The target is the tRNA threonylcarbamoyladenosine biosynthesis protein TsaE from Bacillales.

Target sequence: MVELTFDSKSVEDTNRLAEQVARIVQPGDVLALKGDLGAGKTTFTQAFARALGVQERVNSPTFTLIKEYRGRIPLYHMDLYRLNGEEEAAALGLEEYFDGEGVCIVEWADRLGEALPKDVVHITMEETSPHTRRIRVWGTDGPGCDRVKELLEA

Starting binder sequence: MKEVEIEVDGLYLRIQVLKEDEDEVRLLIRVRNEEGRLWAAIVDAPASDAEALAEKIREFIEEVARDSR

Folding the sequences together gives this model.
């Protein structure tokens, strides 16, 4: 396991981390975001997408679970809040995207259980005060581990 | 597993029933446009309220159409 811990004191700090992550991701990478409402997931996601060159605003409409965006590589934003269990995860056919040539950024990745690949980059966001967040970026296997090592060396 | 495939105005829809019982209907809707861009949504409504389900479907498809332009 390789881990980076980042203490964010502002939206600008969170944006900066997202931009750093965007510079090192490669086709096929999966980012699994975890954190409560208000922990900064939307802020991170929007900055990450902008840094990949996505022109349109990334959002989580009420019903939409997956939307593809076009940047320097395809970006698949997945907000799995509405997903109920592994049977529905299987119906979505997420392997096509996880094993594909774009980058997946996955909110509420816990909803996937065993369907989440082991080689993802985990991003855990915790509110530590009204204006501060602790952001952990970590990986245990394969590309997930490699990306965190690259992030630490930058 | 019940699934319907529909093409409307360059959008290719796959609608799959995830759950249907006396209490609710729950659908997975996957859409691709002619460029291959992907959207997916889950909508649900009480089994007794087909109009609520139809409205949610319409809302999602309208959003896809706006994004696809």
């Amino acid at each position: 396991m390789v881990e980076l811990t980042f203490d964010s004191k502002s939206v600008e700090d969170t944006n900066r981390l997202a931009e750093q992550v965007a510079r090192i991701v490669q086709p096929g990478d999966v980012l699994a975001l975890k954190g409560d409402l208000g922990a900064g997931k939307t802020t991170f996601t929007q900055a990450f997408a902008r840094a990949l060159g996505v022109q349109e605003r990334v959002n989580s409409p009420t019903f939409t679970l997956i939307k593809e965006y076009r940047g320097r590589i395809p970006l698949y934003h997945m907000d799995l809040y509405r997903l109920n269990g592994e049977e529905e995860a299987a119906a979505l056919g997420l392997e096509e995207y996880f094993d594909g040539e774009g980058v997946c950024i996955v909110e509420w990745a816990d909803r996937l259980g065993e369907a989440l690949p082991k080689d993802v980059v985990h991003i855990t966001m915790e509110e530590t005060s009204p204006h501060t967040r602790r952001i952990r970026v970590w990986g245990t296997d394969g590309p997930g581990c490699d990306r965190v090592k690259e992030l630490l060396e930058a | 597993m019940k699934e319907v495939e529909i093409e409307v105005d360059g959008l290719y829809l796959r609608i799959q029933v995830l759950k249907e019982d006396e209490d609710e209907v729950r659908l997975l809707i996957r859409v691709r446009n002619e460029e291959g861009r992907l959207w997916a949504a889950i909508v649900d409504a009480p089994a007794s309220d087909a109009e609520a389900l139809a409205e949610k479907i319409r809302e999602f498809i309208e959003e896809v159409a706006r994004d696809s332009r």

None of these binders has been made or tested; all structures and binding effects are computed predictions.

## Variant 1: K56F

Introducing K56F into the binder's helix sharply lowers its predicted affinity. The new ring packs against target F63, as the lysine did, but binder E59 loses its contact with F63. That small change does not readily explain so large a drop.

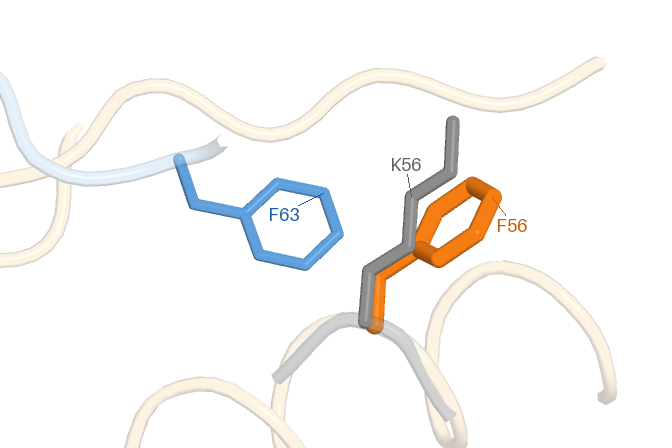
K56F beside target F63, with the old side chain gray, the new one orange and target residues blue. Dashes in these pictures mark polar contacts in a single prediction; some don't hold up in repeat predictions, and the text doesn't count them.

## Variant 2: R26W/W39D/E63F

The binder is changed by R26W/W39D/E63F, and severe impairment is predicted. In the baseline, R26 on strand 3 hydrogen-bonds to the target's R82 backbone and pairs with E88, W39 on strand 4 leans on target K67, and helical E63 meets target P61. The variant has no reliable docking arrangement, so the blame cannot be divided.

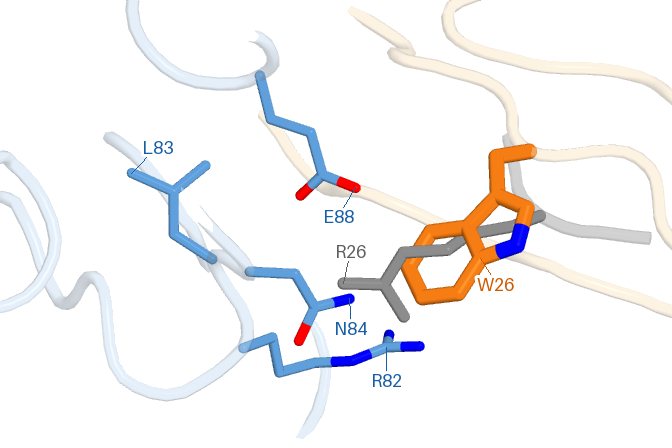
R26W with target R82, L83, N84 and E88.

## Variant 3: R26F/R30K/K56R

The R26F/R30K/K56R variant's modelled engagement with the target fades markedly. F26 only grazes target E88 and loses both of arginine's polar interactions, a plausible cost. On the same strand, K30 bonds to the backbone of target L92 instead of A91, while R56 scarcely reaches target F63.

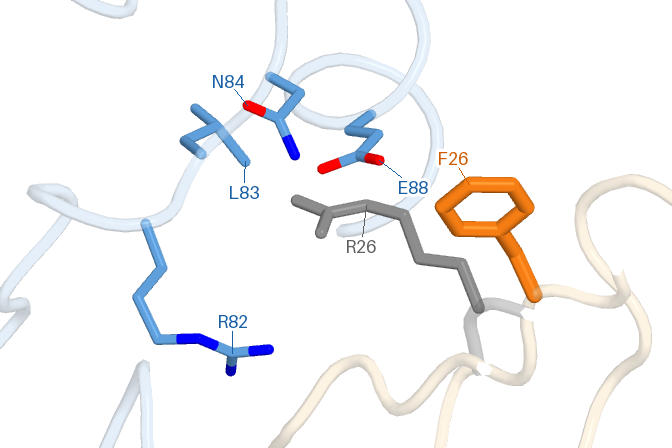
R26F with target R82, L83, N84 and E88.

## Variant 4: L28V/L38T/F60K

With L28V/L38T/F60K, the predicted association deteriorates. On strand 3, the shorter V28 keeps target L92 but loses A91. On strand 4, T38 retains the backbone bonds to target E68 and adds a side-chain bond, but gives up leucine's packing on I66 and Y97. Helical K60 gains contact with target F63. Reduced hydrophobic packing may outweigh the gains.

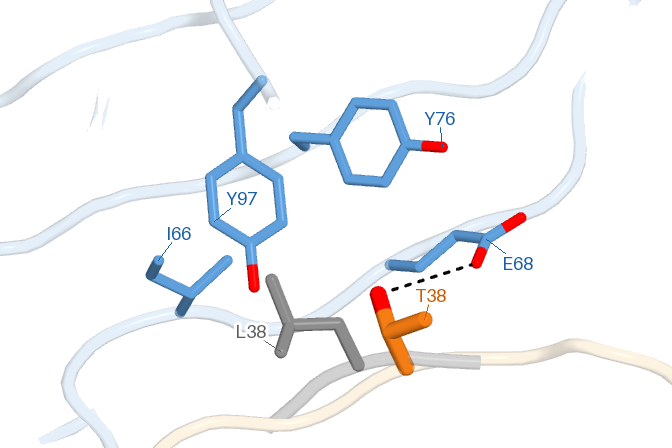
L38T with target I66, E68, Y76 and Y97.

## Variant 5: L38Q/K56R

L38Q/K56R within the binding region favors binding in the prediction. Q38 loses leucine's contact with target I66 but stays against Y97 and adds a hydrogen bond to it. R56 packs on target F63 as lysine did. Neither substitution can be credited alone, and both enter the new baseline.

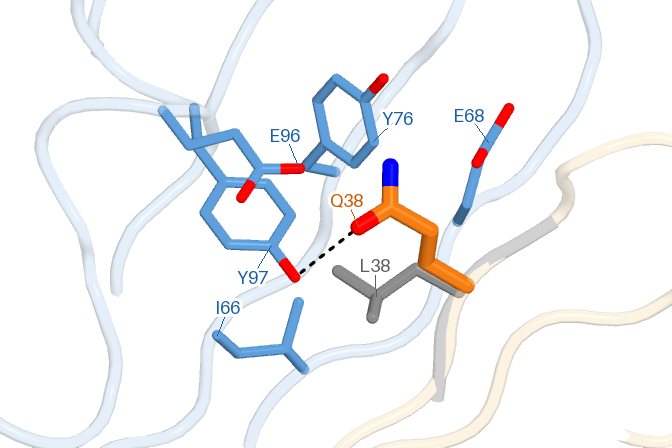
L38Q with target I66, E68, Y76, E96 and Y97.

## Variant 6: E63K

E63K in the binder's helix weakens predicted binding. The lysine still touches target P61 but brings a positive charge near target K67, so repulsion is a likely cause. The salt bridge from binder R32 to target E96 also disappears.

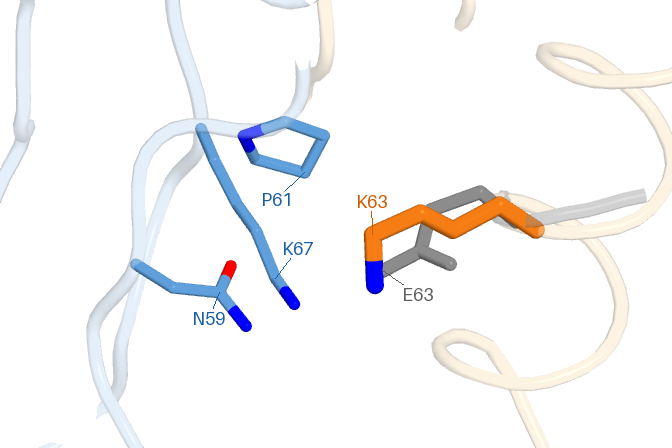
E63K with target N59, P61 and K67.

## Variant 7: R30G/A41L

Introducing R30G/A41L greatly lowers the expected affinity, and no dependable complex emerges. Glycine removes the side chain that bonded to the target's A91 backbone, while leucine adds bulk on strand 4 where alanine lay against target F63. Either could be responsible.

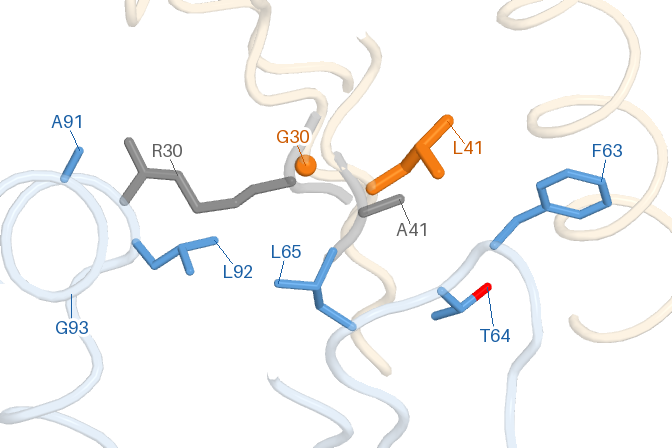
R30G and A41L with target F63, T64, L65, A91, L92 and G93.

## Variant 8: R26Y

The binder is changed by R26Y, and the computed result is a major impairment. The model no longer settles on a binding mode. Tyrosine cannot reproduce arginine's salt bridge to target E88 and is probably ill placed to reach the R82 backbone. This suggests that the aromatics at 26 could account for the earlier losses in variants 2 and 3.

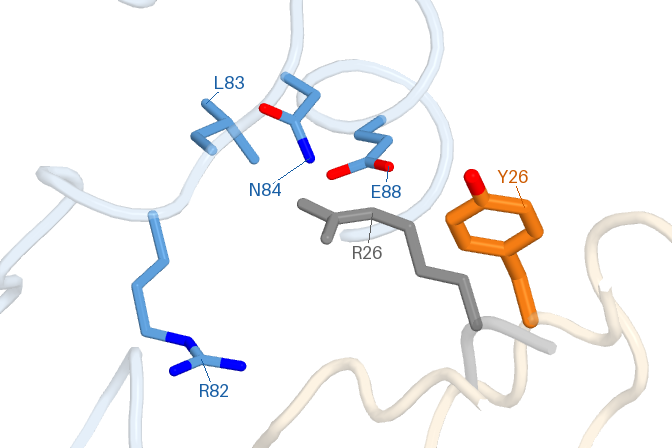
R26Y with target R82, L83, N84 and E88.

## Variant 9: Q38I

The Q38I variant's predicted engagement remains steady. Isoleucine gives up the hydrogen bond to target Y97 but packs against I66, E68, Y76 and Y97, with the backbone bonds intact. The trade appears even, and the baseline keeps Q38.

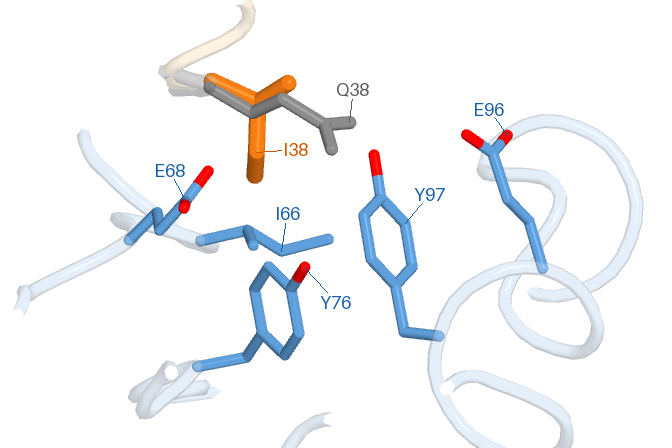
Q38I with target I66, E68, Y76, E96 and Y97.

## Variant 10: F60W

With F60W, the modelled association improves. Phenylalanine on the binder's helix only brushed target T64, whereas tryptophan hydrogen-bonds to it. The indole offers a donor while remaining aromatic, which probably explains the gain even though binder E59 loses contact with target F63. W60 joins the baseline.

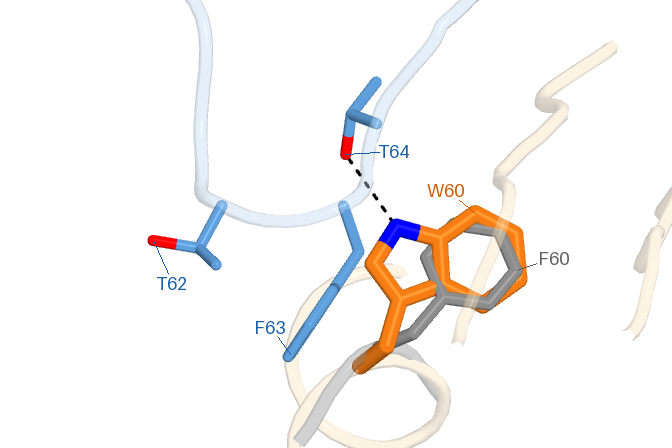
F60W with target T62, F63 and T64.

## Variant 11: Q38I with W60

Q38I, now on the W60 baseline, has a neutral influence on predicted binding. Once again, broader packing around target I66 and Y76 replaces the hydrogen bond to Y97. Q38 stays.

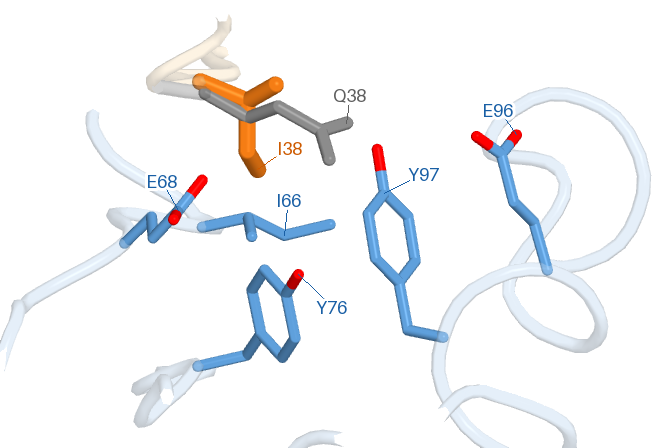
Q38I with target I66, E68, Y76, E96 and Y97.

## Variant 12: A40G

A40G in the binder's strand 4 weakens computed binding. The backbone bonds to target L65 and I66 survive, but the methyl group that touched I66 is gone, and binder L28 loses target A91. Lost packing and a more flexible strand are both plausible causes.

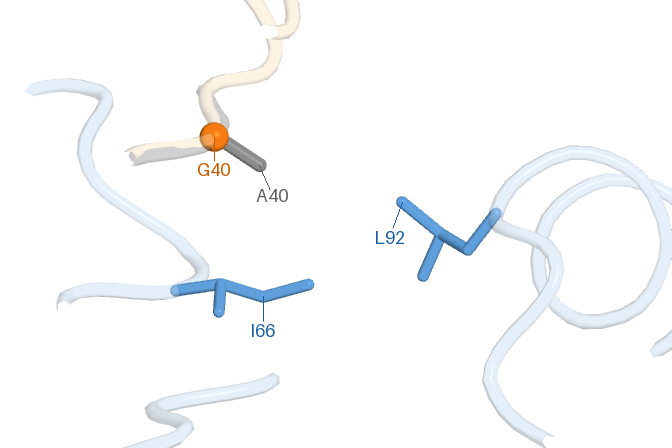
A40G with target I66 and L92.

## Variant 13: Q38R

Introducing Q38R leaves the predicted affinity about the same. Arginine forms salt bridges with target E68 and E96 and hydrogen-bonds to Y76 instead of Y97. These interactions bring no net benefit, perhaps because the charges must shed water to pair. The baseline is unchanged.

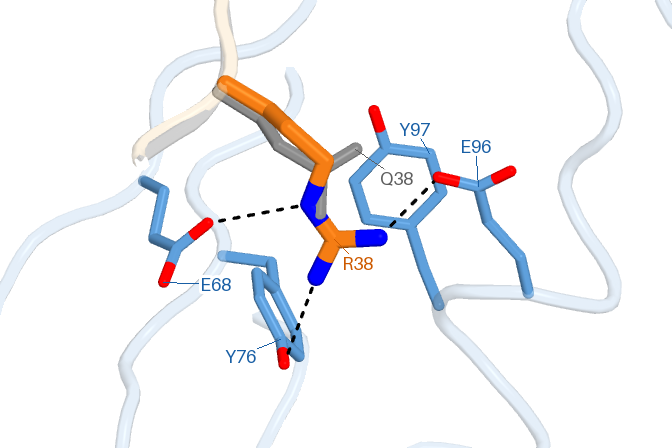
Q38R with target E68, Y76, E96 and Y97.

## Variant 14: A41G

The binder is changed by A41G, with no net effect predicted. Alanine's packing on target F63 gives way to faint contact with F63, T64 and L65. This methyl group seems to matter less than its neighbor at 40, though the baseline retains it.

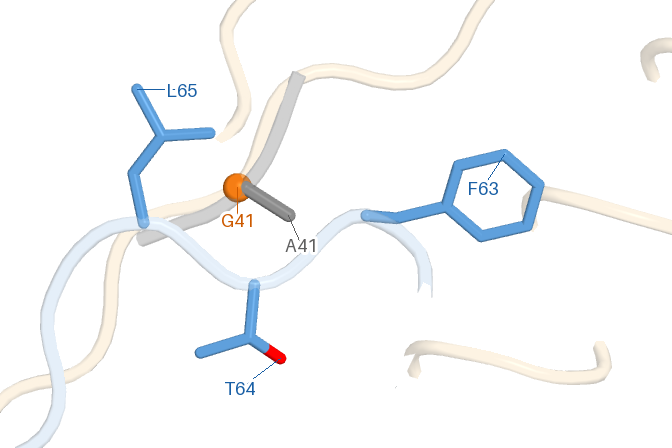
A41G with target F63, T64 and L65.

## Variant 15: R26I/E35S/E63K

The R26I/E35S/E63K variant's engagement is expected to fall steeply. I26 loses the links to target R82 and E88, and binder I42 also loses its bond to R82. K63 hardly reaches target P61, while loop position 35 remains marginal to target R70. E63K was unfavorable alone, and removing R26 probably compounds it.

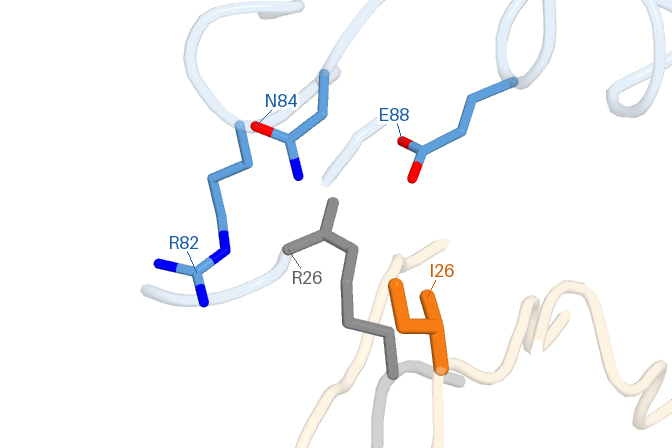
R26I with target R82, N84 and E88.

## Variant 16: I6F/Q38I/A40V

With I6F/Q38I/A40V, the computed association strengthens. I38 packs against target I66, Y76 and Y97 in place of the Y97 hydrogen bond. V40 keeps alanine's contacts while offering a larger, strand-favoring side chain to target I66. Position 6, on strand 1, makes no persistent target contact before or after.

Because Q38I alone was neutral, the gain probably involves A40V, I6F or the combination. All three enter the baseline.

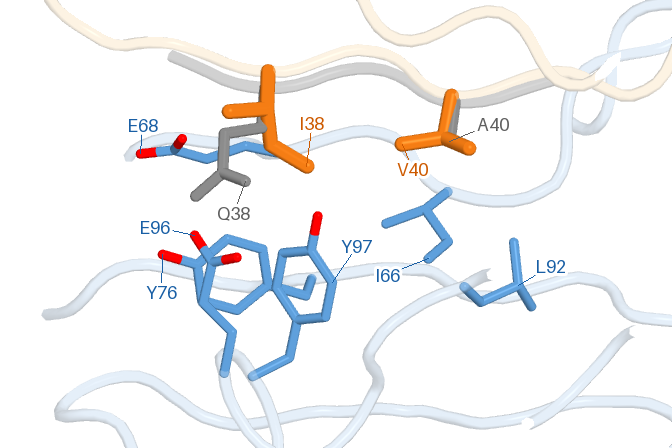
Q38I and A40V with target I66, E68, Y76, L92, E96 and Y97.

## Variant 17: R26Q

R26Q at the interface disfavors binding in the model. Glutamine hydrogen-bonds to target E88 but loses the salt bridge and the bond to the R82 backbone. Binder L18 and I42 also lose contacts with E88 and R82, respectively. Polarity alone seems an incomplete replacement for arginine's charge and reach.

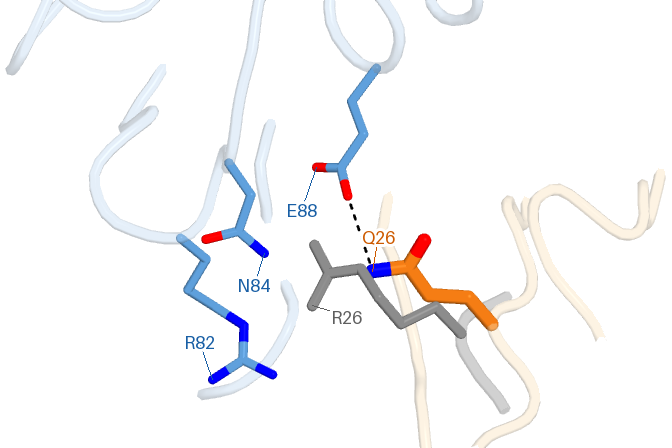
R26Q with target R82, N84 and E88.

## Variant 18: V40Y/A41N/W60H

V40Y/A41N/W60H in the binder substantially weakens predicted binding. Y40 extends its packing to target L65, L92 and Y97, and N41 bonds to target R82 and the F63 backbone. However, H60 loses the bond to target T64, and backbone pairing between binder I42 and target F63 breaks. The larger side chains may push the strands apart, though their effect cannot be separated from losing W60.

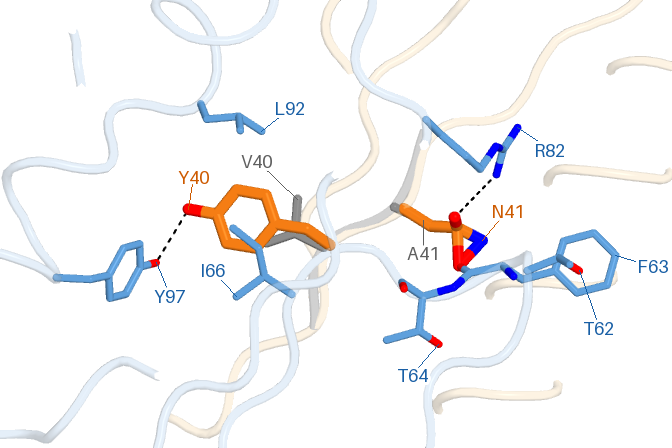
V40Y and A41N with target T62, F63, T64, I66, R82, L92 and Y97.

## What the target favors

The best design is variant 16, which differs from the start by I6F/L38I/A40V/K56R/F60W. It is predicted to bind far better, with a confidently modelled interface.

Final binder sequence: MKEVEFEVDGLYLRIQVLKEDEDEVRLLIRVRNEEGRIWVAIVDAPASDAEALAERIREWIEEVARDSR

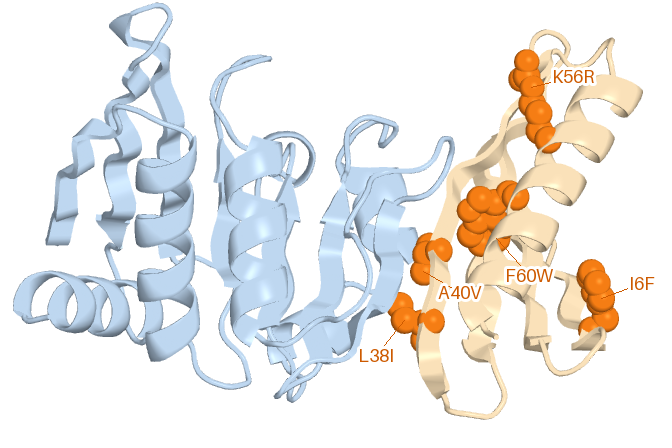
The final complex, with the target pale blue, the binder pale orange and side chains that differ from the start as orange spheres.

The predictions favor a binder whose strand 4 pairs, through the backbones of residues 38, 40 and 42, with the target stretch from F63 to E68. Position 40 suits a compact hydrophobe against target I66, with valine in the best design. Position 41 accepts alanine or glycine, while larger residues appeared only in poor combinations. Position 38 is permissive, taking isoleucine, glutamine or arginine beside target Y97.

Arginine at binder position 26 is the clearest preference, linking target E88 and the R82 backbone; every variant replacing it fared worse. On the helix, the models favor tryptophan at 60 for target T64, arginine or lysine over phenylalanine at 56, and glutamate over lysine at 63.

The predicted liabilities are loss of R26, glycine at 40, positive charge at 63 and, less certainly, bulk that disrupts strand pairing. Extra contacts alone do not ensure better predicted binding.